# Fitting an antibody to a nematode deaminase domain

A glutamate sits on the first helix of this target, its acidic side chain among leucines, phenylalanines and arginines. The target is a CMP/dCMP-type deaminase domain-containing protein from Meloidogyne, possibly just one domain of it, and the binder is an antibody Fv.

Target sequence: MTSDLLFINESFRLAQKAYDLQEVPVGCVFVFDGLIIGRGHNEVNKTKNPTRHAEFVAIDQANDWCCENGKDFQEVMEQTTVYVSLEPCIMCSSALYQLKIKRLLFGAKNLRFGGI

Starting binder: VH: EVQLQQSGPELVQPGASVKISCKTSGYSLTSNALHWVKQSHGKSLEWIGGILPELDLTSYKQSFKDKATLTVDKSSSTAYMELNSLTSEDSAVYYCATWDRFYWGQGTLVTVSA VL: DILLTQSPAILSVSPGERVSFSCRASQSVSDFLHWFQQRINGSPRLLIEYVTSLASGIPSRFSGSGSGTDFTLTINSVESEDIADYYCQQSQRLPLTFGSGTKLEIK

Structure prediction before any mutation:
């Protein structure tokens, strides 16, 4: 039984939350060993910080999780699947590549929120 | 506004199959997941499974893997759940629901009687 | 499967009283815990998501708290329209699971 449906849909729920908060509707979850260890939605408008994309918010949380659980961040990332509601931008894609994440799944090109 | 309109009540004999529809408006089944929930009389809600056609993902609770089949017809914006080999244990109200917005259909009563 | 246990099965209170609903998970669900209301003959209605976040259109008399394995839904001042069954639901792991429910009765 695959849990991809659960985790991709959690990214969609986070994207909806961003939309309701007047943010670009992007959500992201990091999953290690069947557990969500990081999650986020877009916070660019709220924080006035163009780097606060959903993926980076989730990376920060995953790092905190590793610290709290005595895990090596790089080792955990290499066993982590990342789910994003929409294809990551170039900046986010580069970050995920450098983290050497195990697998990336994202929403298809079809728009869920009417033309974003 | 999101609306989920389910097909009407079904009275069926043991061993038969039934196909319940859930027509959506304001909620694209091309790119959005939908899930199905069972509620037997006097009992809690039980997740059956979910479907996301965009990524070819379908997941079932183990106890429903051989009981339920989830499909979507994108052209009519209608999701379907087929229940096979019906027994009295399958008598329940069945709901479709949006995954990320928590909109629910009105429910479809299935009654299995000899 | 993550088992959600709700207690008590029935709460009977007077209008205007504060009431709390308990939900306990058999293992940690972090903050992936949600609350639903179901009125008689109605479909479930989302009240609170992620433990504390009020769903759109839900009155502020509803609130949620807790973390990990122990969660509480609270209605600060019960109104007659709150007569319903209340369910917790977790989304930490598949299969998604619901609690056994608590029926709220108004005296």

Every structure and binding outcome here is computed, and none is measured. Numbering runs sequentially along each chain, with no antibody numbering scheme.

That glutamate is the target's E10, and it faces the light chain, as do I36 and R39 on the strands. The heavy chain covers the helix around L5, I8 and F12 and reaches the loop bearing A108 and R112. Each round makes one or more swaps in the current lead, the best design so far.

## 1. Light-chain R93->Y

By the model's reckoning, light-chain R93->Y gives a far weaker binder than the current lead. The CDR-L3 arginine only grazes the target's L6, D33, G34 and L35, yet with tyrosine the complex cannot be placed reliably. Such faint contacts do not explain the loss, though a rigid ring may fit less easily than a flexible cation. The starting design stays.

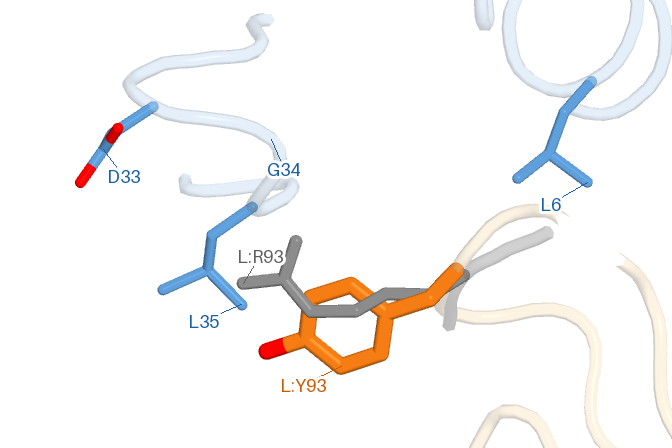
Light-chain R93->Y near target L6, D33, G34 and L35, with the old side chain gray, the new one orange and target residues blue. Dashes in these pictures mark polar contacts in a single prediction; the text goes by what most predictions agree on, which may be fewer bonds.

## 2. Heavy-chain G50->F + light-chain E49->M

Introduce heavy-chain G50->F + light-chain E49->M and predicted binding declines sharply. G50, in CDR-H2, brushes the target's L5, while framework E49 forms a salt bridge with the target's R13. The variant has no dependable pose. Added bulk or lost charge could be responsible, and we keep neither swap.

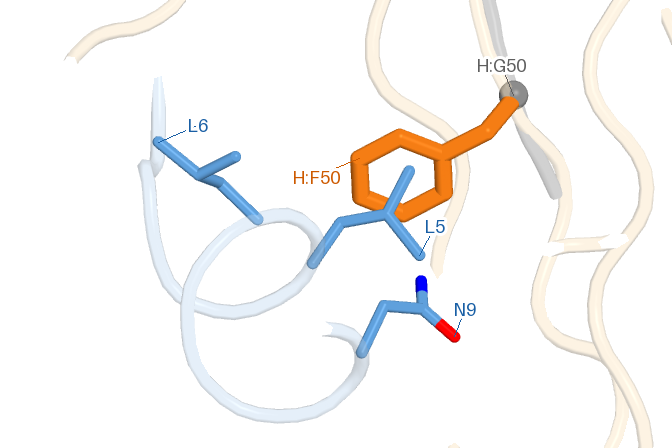
Heavy-chain G50->F, overlaid on the earlier pose, with target L5, L6 and N9.

## 3. Heavy-chain D100->N + light-chain Q92->R

For heavy-chain D100->N + light-chain Q92->R, the model expects binding to hold. D100 in CDR-H3 rests against the target's F12 and R13, whereas asparagine only skims that area. R92 stays as peripheral as the glutamine was. The target's R13 loses heavy-chain F102 and its salt bridge to light-chain E49, while heavy-chain L55 gains contact with target F106. These changes may offset one another, and the lead is unchanged.

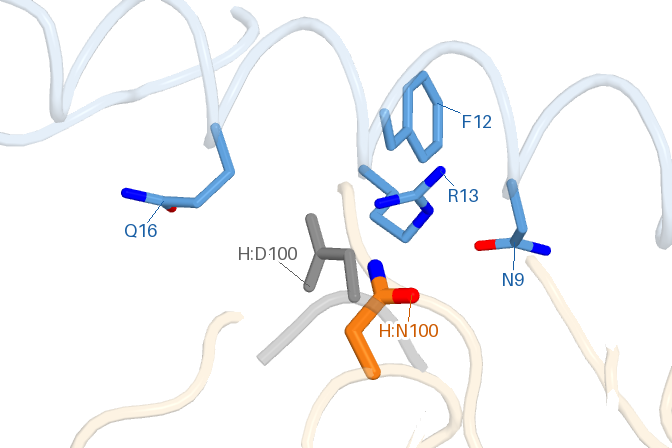
Heavy-chain D100->N with target N9, F12, R13 and Q16.

## 4. Heavy-chain G50->P

The heavy-chain G50->P variant is predicted to bind much more weakly than the current lead. Glycine's slight contact with target L5 gives way to an unresolved binding mode. Both replacements tried here add a side chain and restrict the backbone, so the position may need glycine's smallness or flexibility. G50 remains.

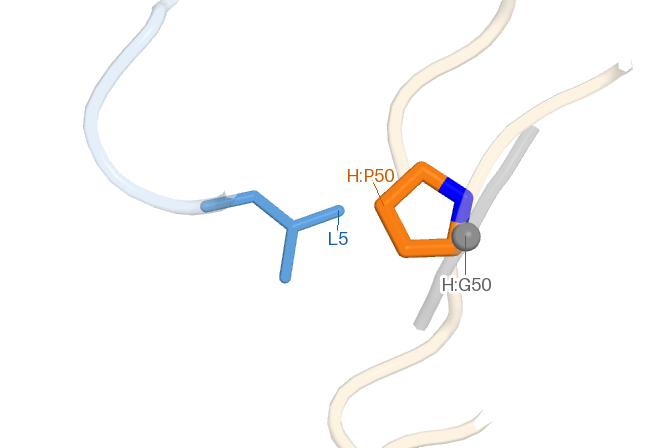
Heavy-chain G50->P, overlaid on the earlier pose, with target L5.

## 5. Light-chain F32->V

One would expect the light-chain F32->V variant to bind far more weakly than the current lead. The CDR-L1 phenylalanine lies against the target's E10, I36 and R39, spanning helix and strands. With valine, no convincing complex emerges. Valine is hydrophobic too, but probably too short to cover that span, and the swap is dropped.

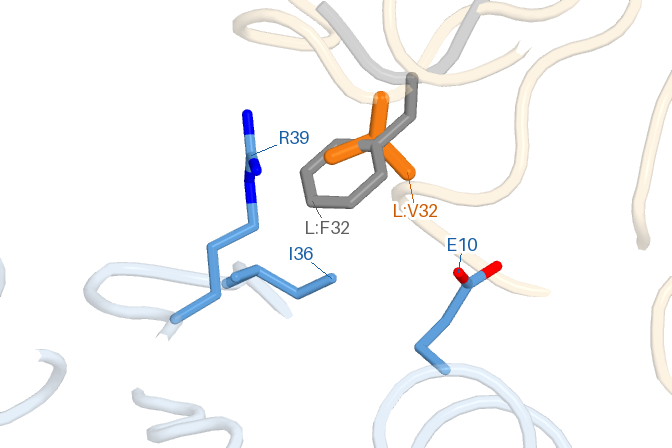
Light-chain F32->V with target E10, I36 and R39.

## 6. Heavy-chain N32->Q

Heavy-chain N32->Q is probably a neutral change, according to the model. The CDR-H1 asparagine leans on the target's R112, and the longer glutamine meets L111 instead. Heavy-chain S31 loses its backbone hydrogen bond to R112, and heavy-chain E54 loses both its salt bridge to R112 and its hydrogen bond to target A108. This edge of the interface seems able to rearrange at little cost. The lead stays.

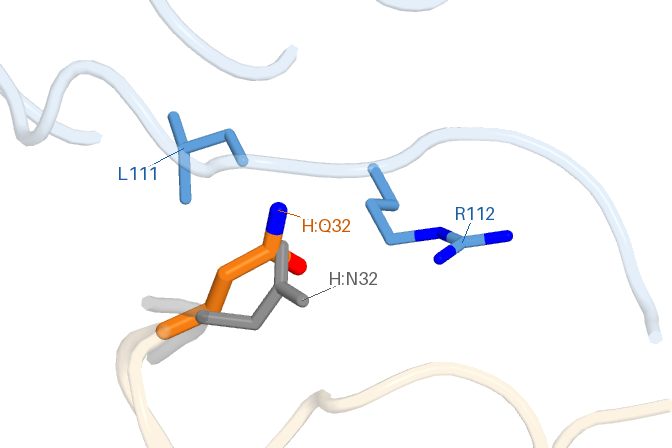
Heavy-chain N32->Q with target L111 and R112.

## 7. Heavy-chain N32->Y + E54->R

The model reckons heavy-chain N32->Y + E54->R a weaker binder than the current lead. Y32 reaches the target's F12 and hydrogen-bonds to the R112 backbone. R54 still touches target A108, but its hydrogen bond moves to the G107 backbone and the salt bridge with R112 is gone.

Elsewhere in the heavy chain, W99 replaces L52 against target F12, S31 loses its hydrogen bond, and R101 sits close to the like-charged target R13. Extra positive charge near target arginines plausibly hurts, although we cannot separate the swaps. Both are set aside.

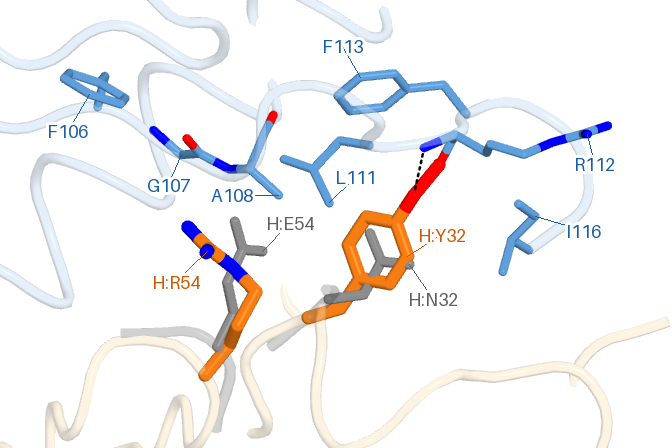
Heavy-chain N32->Y + E54->R with the target region around G107, A108 and R112.

## 8. Heavy-chain L57->Y

Introduce heavy-chain L57->Y and the result is a steep decline in modelled binding. This CDR-H2 leucine nestles against the target's D4 and L5 at the start of the helix. Tyrosine leaves the docking uncertain, perhaps because a long, flat ring cannot reproduce the fit of a branched aliphatic side chain. Leucine is retained.

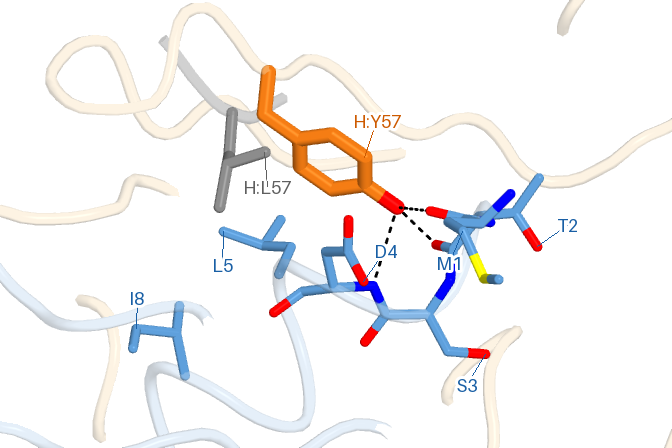
Heavy-chain L57->Y with target residues including D4, L5 and I8.

## 9. Heavy-chain F102->Q + light-chain Q92->V

For heavy-chain F102->Q + light-chain Q92->V, the model expects binding to rise. F102 in CDR-H3 lies against the target's R13, but glutamine makes no lasting target contact. In CDR-L3, Q92 grazes target L6, F7, G34 and L35, and valine grazes only L6.

Heavy-chain N32 and R101 also let go of target R112 and Q16 respectively, and light-chain E49 loses its salt bridge. The contacts therefore do not explain the gain, and neither swap can be credited alone. Both enter the new lead.

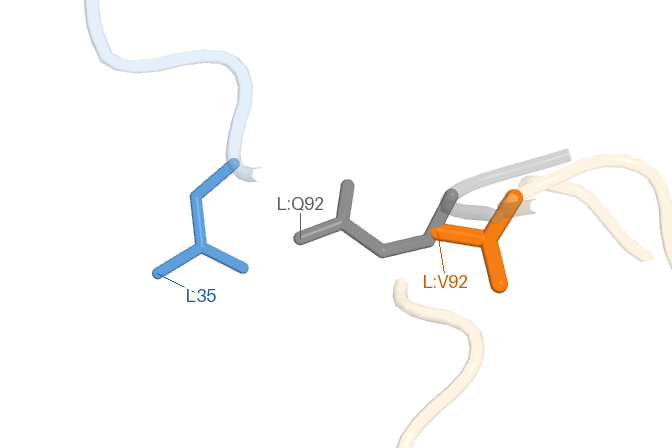
Light-chain Q92->V with target L35.

## 10. Heavy-chain L57->N

The heavy-chain L57->N variant is a far weaker predicted binder than the current lead. Leucine's contact with target D4 and L5 is replaced by no trustworthy pose at all. Asparagine is close to leucine in size but polar. Taken with the tyrosine result, this suggests that both shape and hydrophobicity matter here, and L57 stays.

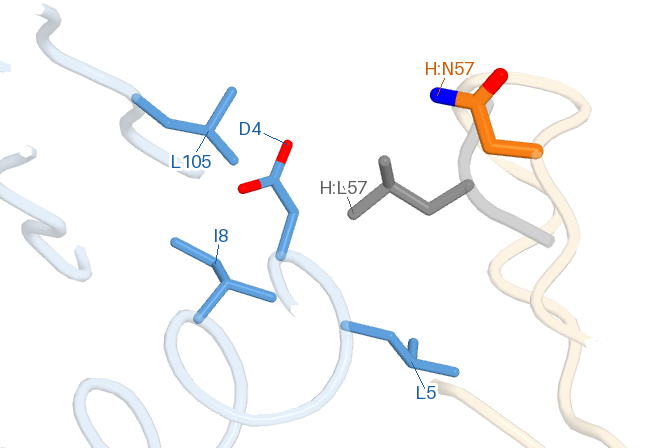
Heavy-chain L57->N, overlaid on the earlier pose, with target D4, L5, I8 and L105.

## 11. Light-chain S91->T + R93->Y

One would expect light-chain S91->T + R93->Y to weaken binding greatly. In the current lead both CDR-L3 residues lightly touch target L6, and R93 also reaches L35. The model cannot settle on an arrangement for the variant. R93->Y alone was already very costly in round 1, so we learn little about threonine. Neither swap is kept.

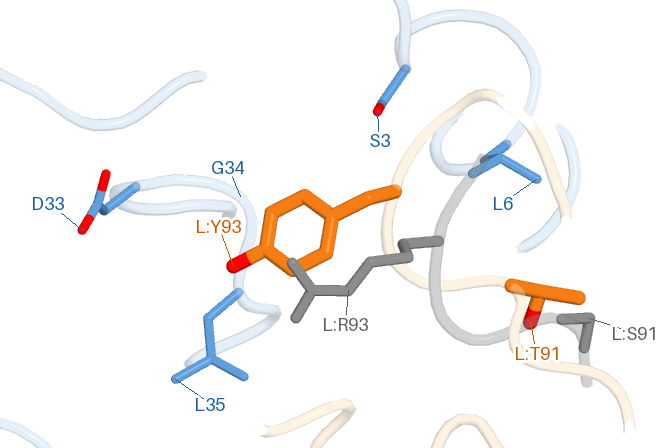
Light-chain S91->T + R93->Y with target S3, L6, D33, G34 and L35.

## 12. Heavy-chain L52->N + E54->L

Heavy-chain L52->N + E54->L probably makes a worse binder, by the model's estimate. L52 covers the target's L5 and F12, whereas asparagine hydrogen-bonds to target N9. E54 touches target A108 and bonds to its backbone, whereas leucine turns to F12. Light-chain F32 also loses contact with target E10. Exchanging the polar and nonpolar positions in CDR-H2 apparently matches this surface less well, and the lead stands.

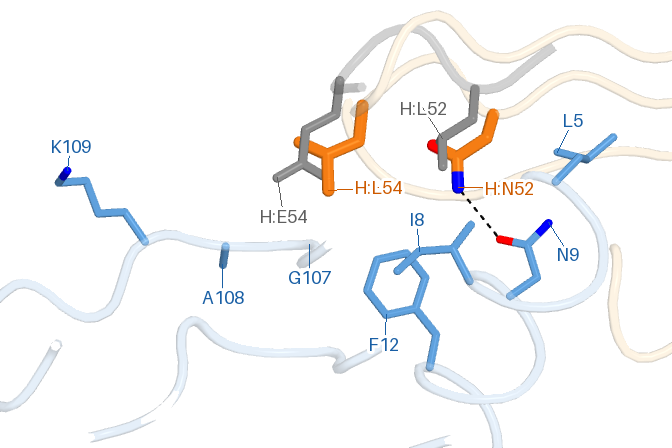
Heavy-chain L52->N + E54->L with target residues including L5, N9, F12 and A108.

## 13. Light-chain F32->Y

By the model's reckoning, light-chain F32->Y gives a stronger binder than the current lead. Tyrosine keeps phenylalanine's contacts with target E10, I36 and R39, and adds hydrogen bonds to E10 and R39. A hydroxyl can both donate and accept, which suits an acid and a base lying close together. The ring presumably supplies the reach that valine lacks. Although heavy-chain L52 slips off target L5, this variant becomes the lead.

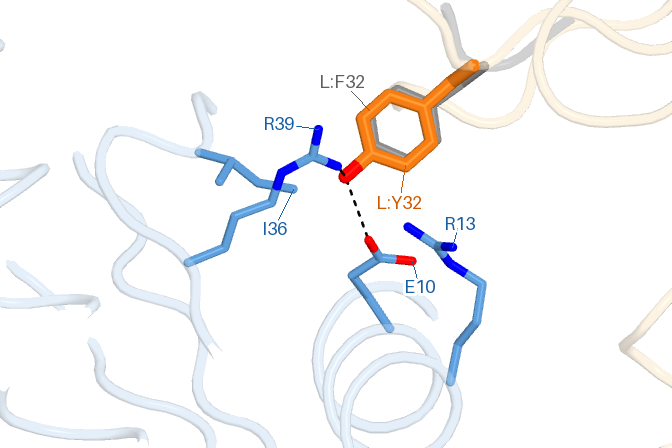
Light-chain F32->Y with target E10, R13, I36 and R39.

## 14. Heavy-chain S59->F

Introduce heavy-chain S59->F and computed binding drops a long way. The CDR-H2 serine hydrogen-bonds to the backbone of target T2 and sits against L5. With phenylalanine, the model finds no credible placement. The ring cannot make that bond and probably crowds the start of the helix, so serine stays.

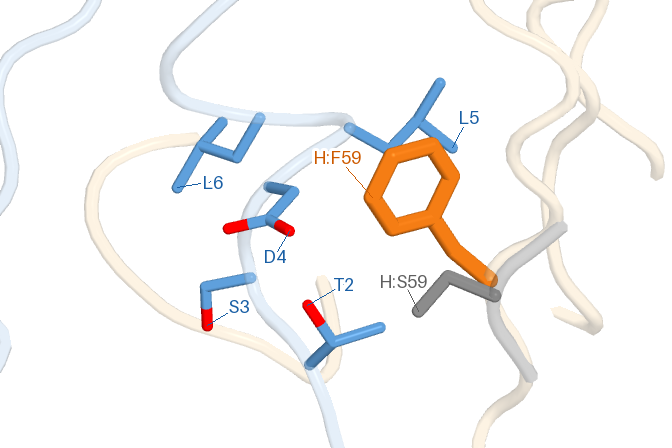
Heavy-chain S59->F, overlaid on the earlier pose, with target T2 through L6.

## 15. Heavy-chain L57->F + light-chain Y32->M

For heavy-chain L57->F + light-chain Y32->M, the model expects binding to fall heavily. The swaps remove the leucine beside target D4 and L5 and the tyrosine bridging target E10, I36 and R39, and no reliable complex results. Earlier rounds suggest that both positions are sensitive, so either swap could be responsible. Neither is adopted.

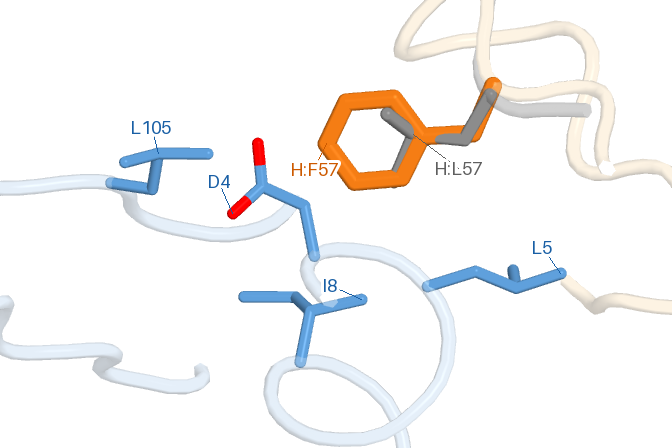
Heavy-chain L57->F with target D4, L5, I8 and L105.

## What this target wants from a binder

The best design is the lead from round 13, carrying heavy-chain F102->Q and light-chain Q92->V + F32->Y. It is predicted to bind better than the start, with a confidently modelled interface.

Final binder: VH: EVQLQQSGPELVQPGASVKISCKTSGYSLTSNALHWVKQSHGKSLEWIGGILPELDLTSYKQSFKDKATLTVDKSSSTAYMELNSLTSEDSAVYYCATWDRQYWGQGTLVTVSA VL: DILLTQSPAILSVSPGERVSFSCRASQSVSDYLHWFQQRINGSPRLLIEYVTSLASGIPSRFSGSGSGTDFTLTINSVESEDIADYYCQQSVRLPLTFGSGTKLEIK

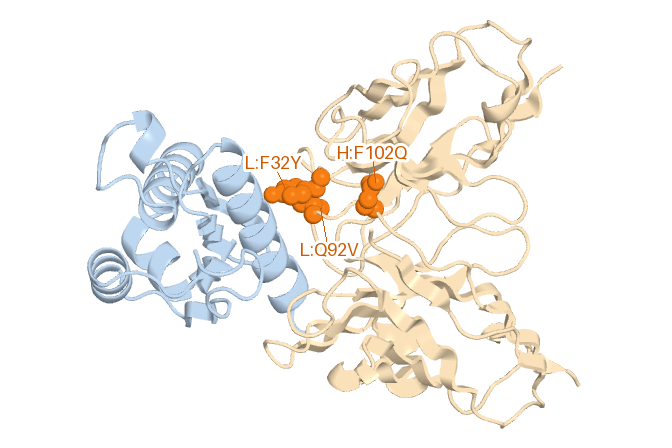
The whole final complex, with the target pale blue, the binder pale orange and side chains that differ from the start as orange spheres.

On the light chain, the predictions favor tyrosine at position 32, offering a ring and a hydroxyl to the target's E10, I36 and R39. Beside it, D31 pairs with target R39, Y50 hydrogen-bonds to R13 and L94 covers L6. Arginine is preferred to tyrosine at position 93, despite its faint contacts.

On the heavy chain, they favor hydrophobic cover for the helix: L57 against target D4 and L5, L55 against I8, L52 against F12, and W99 against L5, L6 and N9. Of these, L57 has the clearest support, while L55 and W99 are never varied. Glycine suits position 50, and a small hydrogen-bonding serine suits 59. E54 complements the target's A108 backbone and R112, though those bonds can lapse without a predicted penalty. Heavy-chain Q102 and light-chain V92 are supported only as a pair.

The predictions argue against bulky rings or proline near the start of the target helix, a polar residue at heavy-chain 57, and a short side chain at light-chain 32.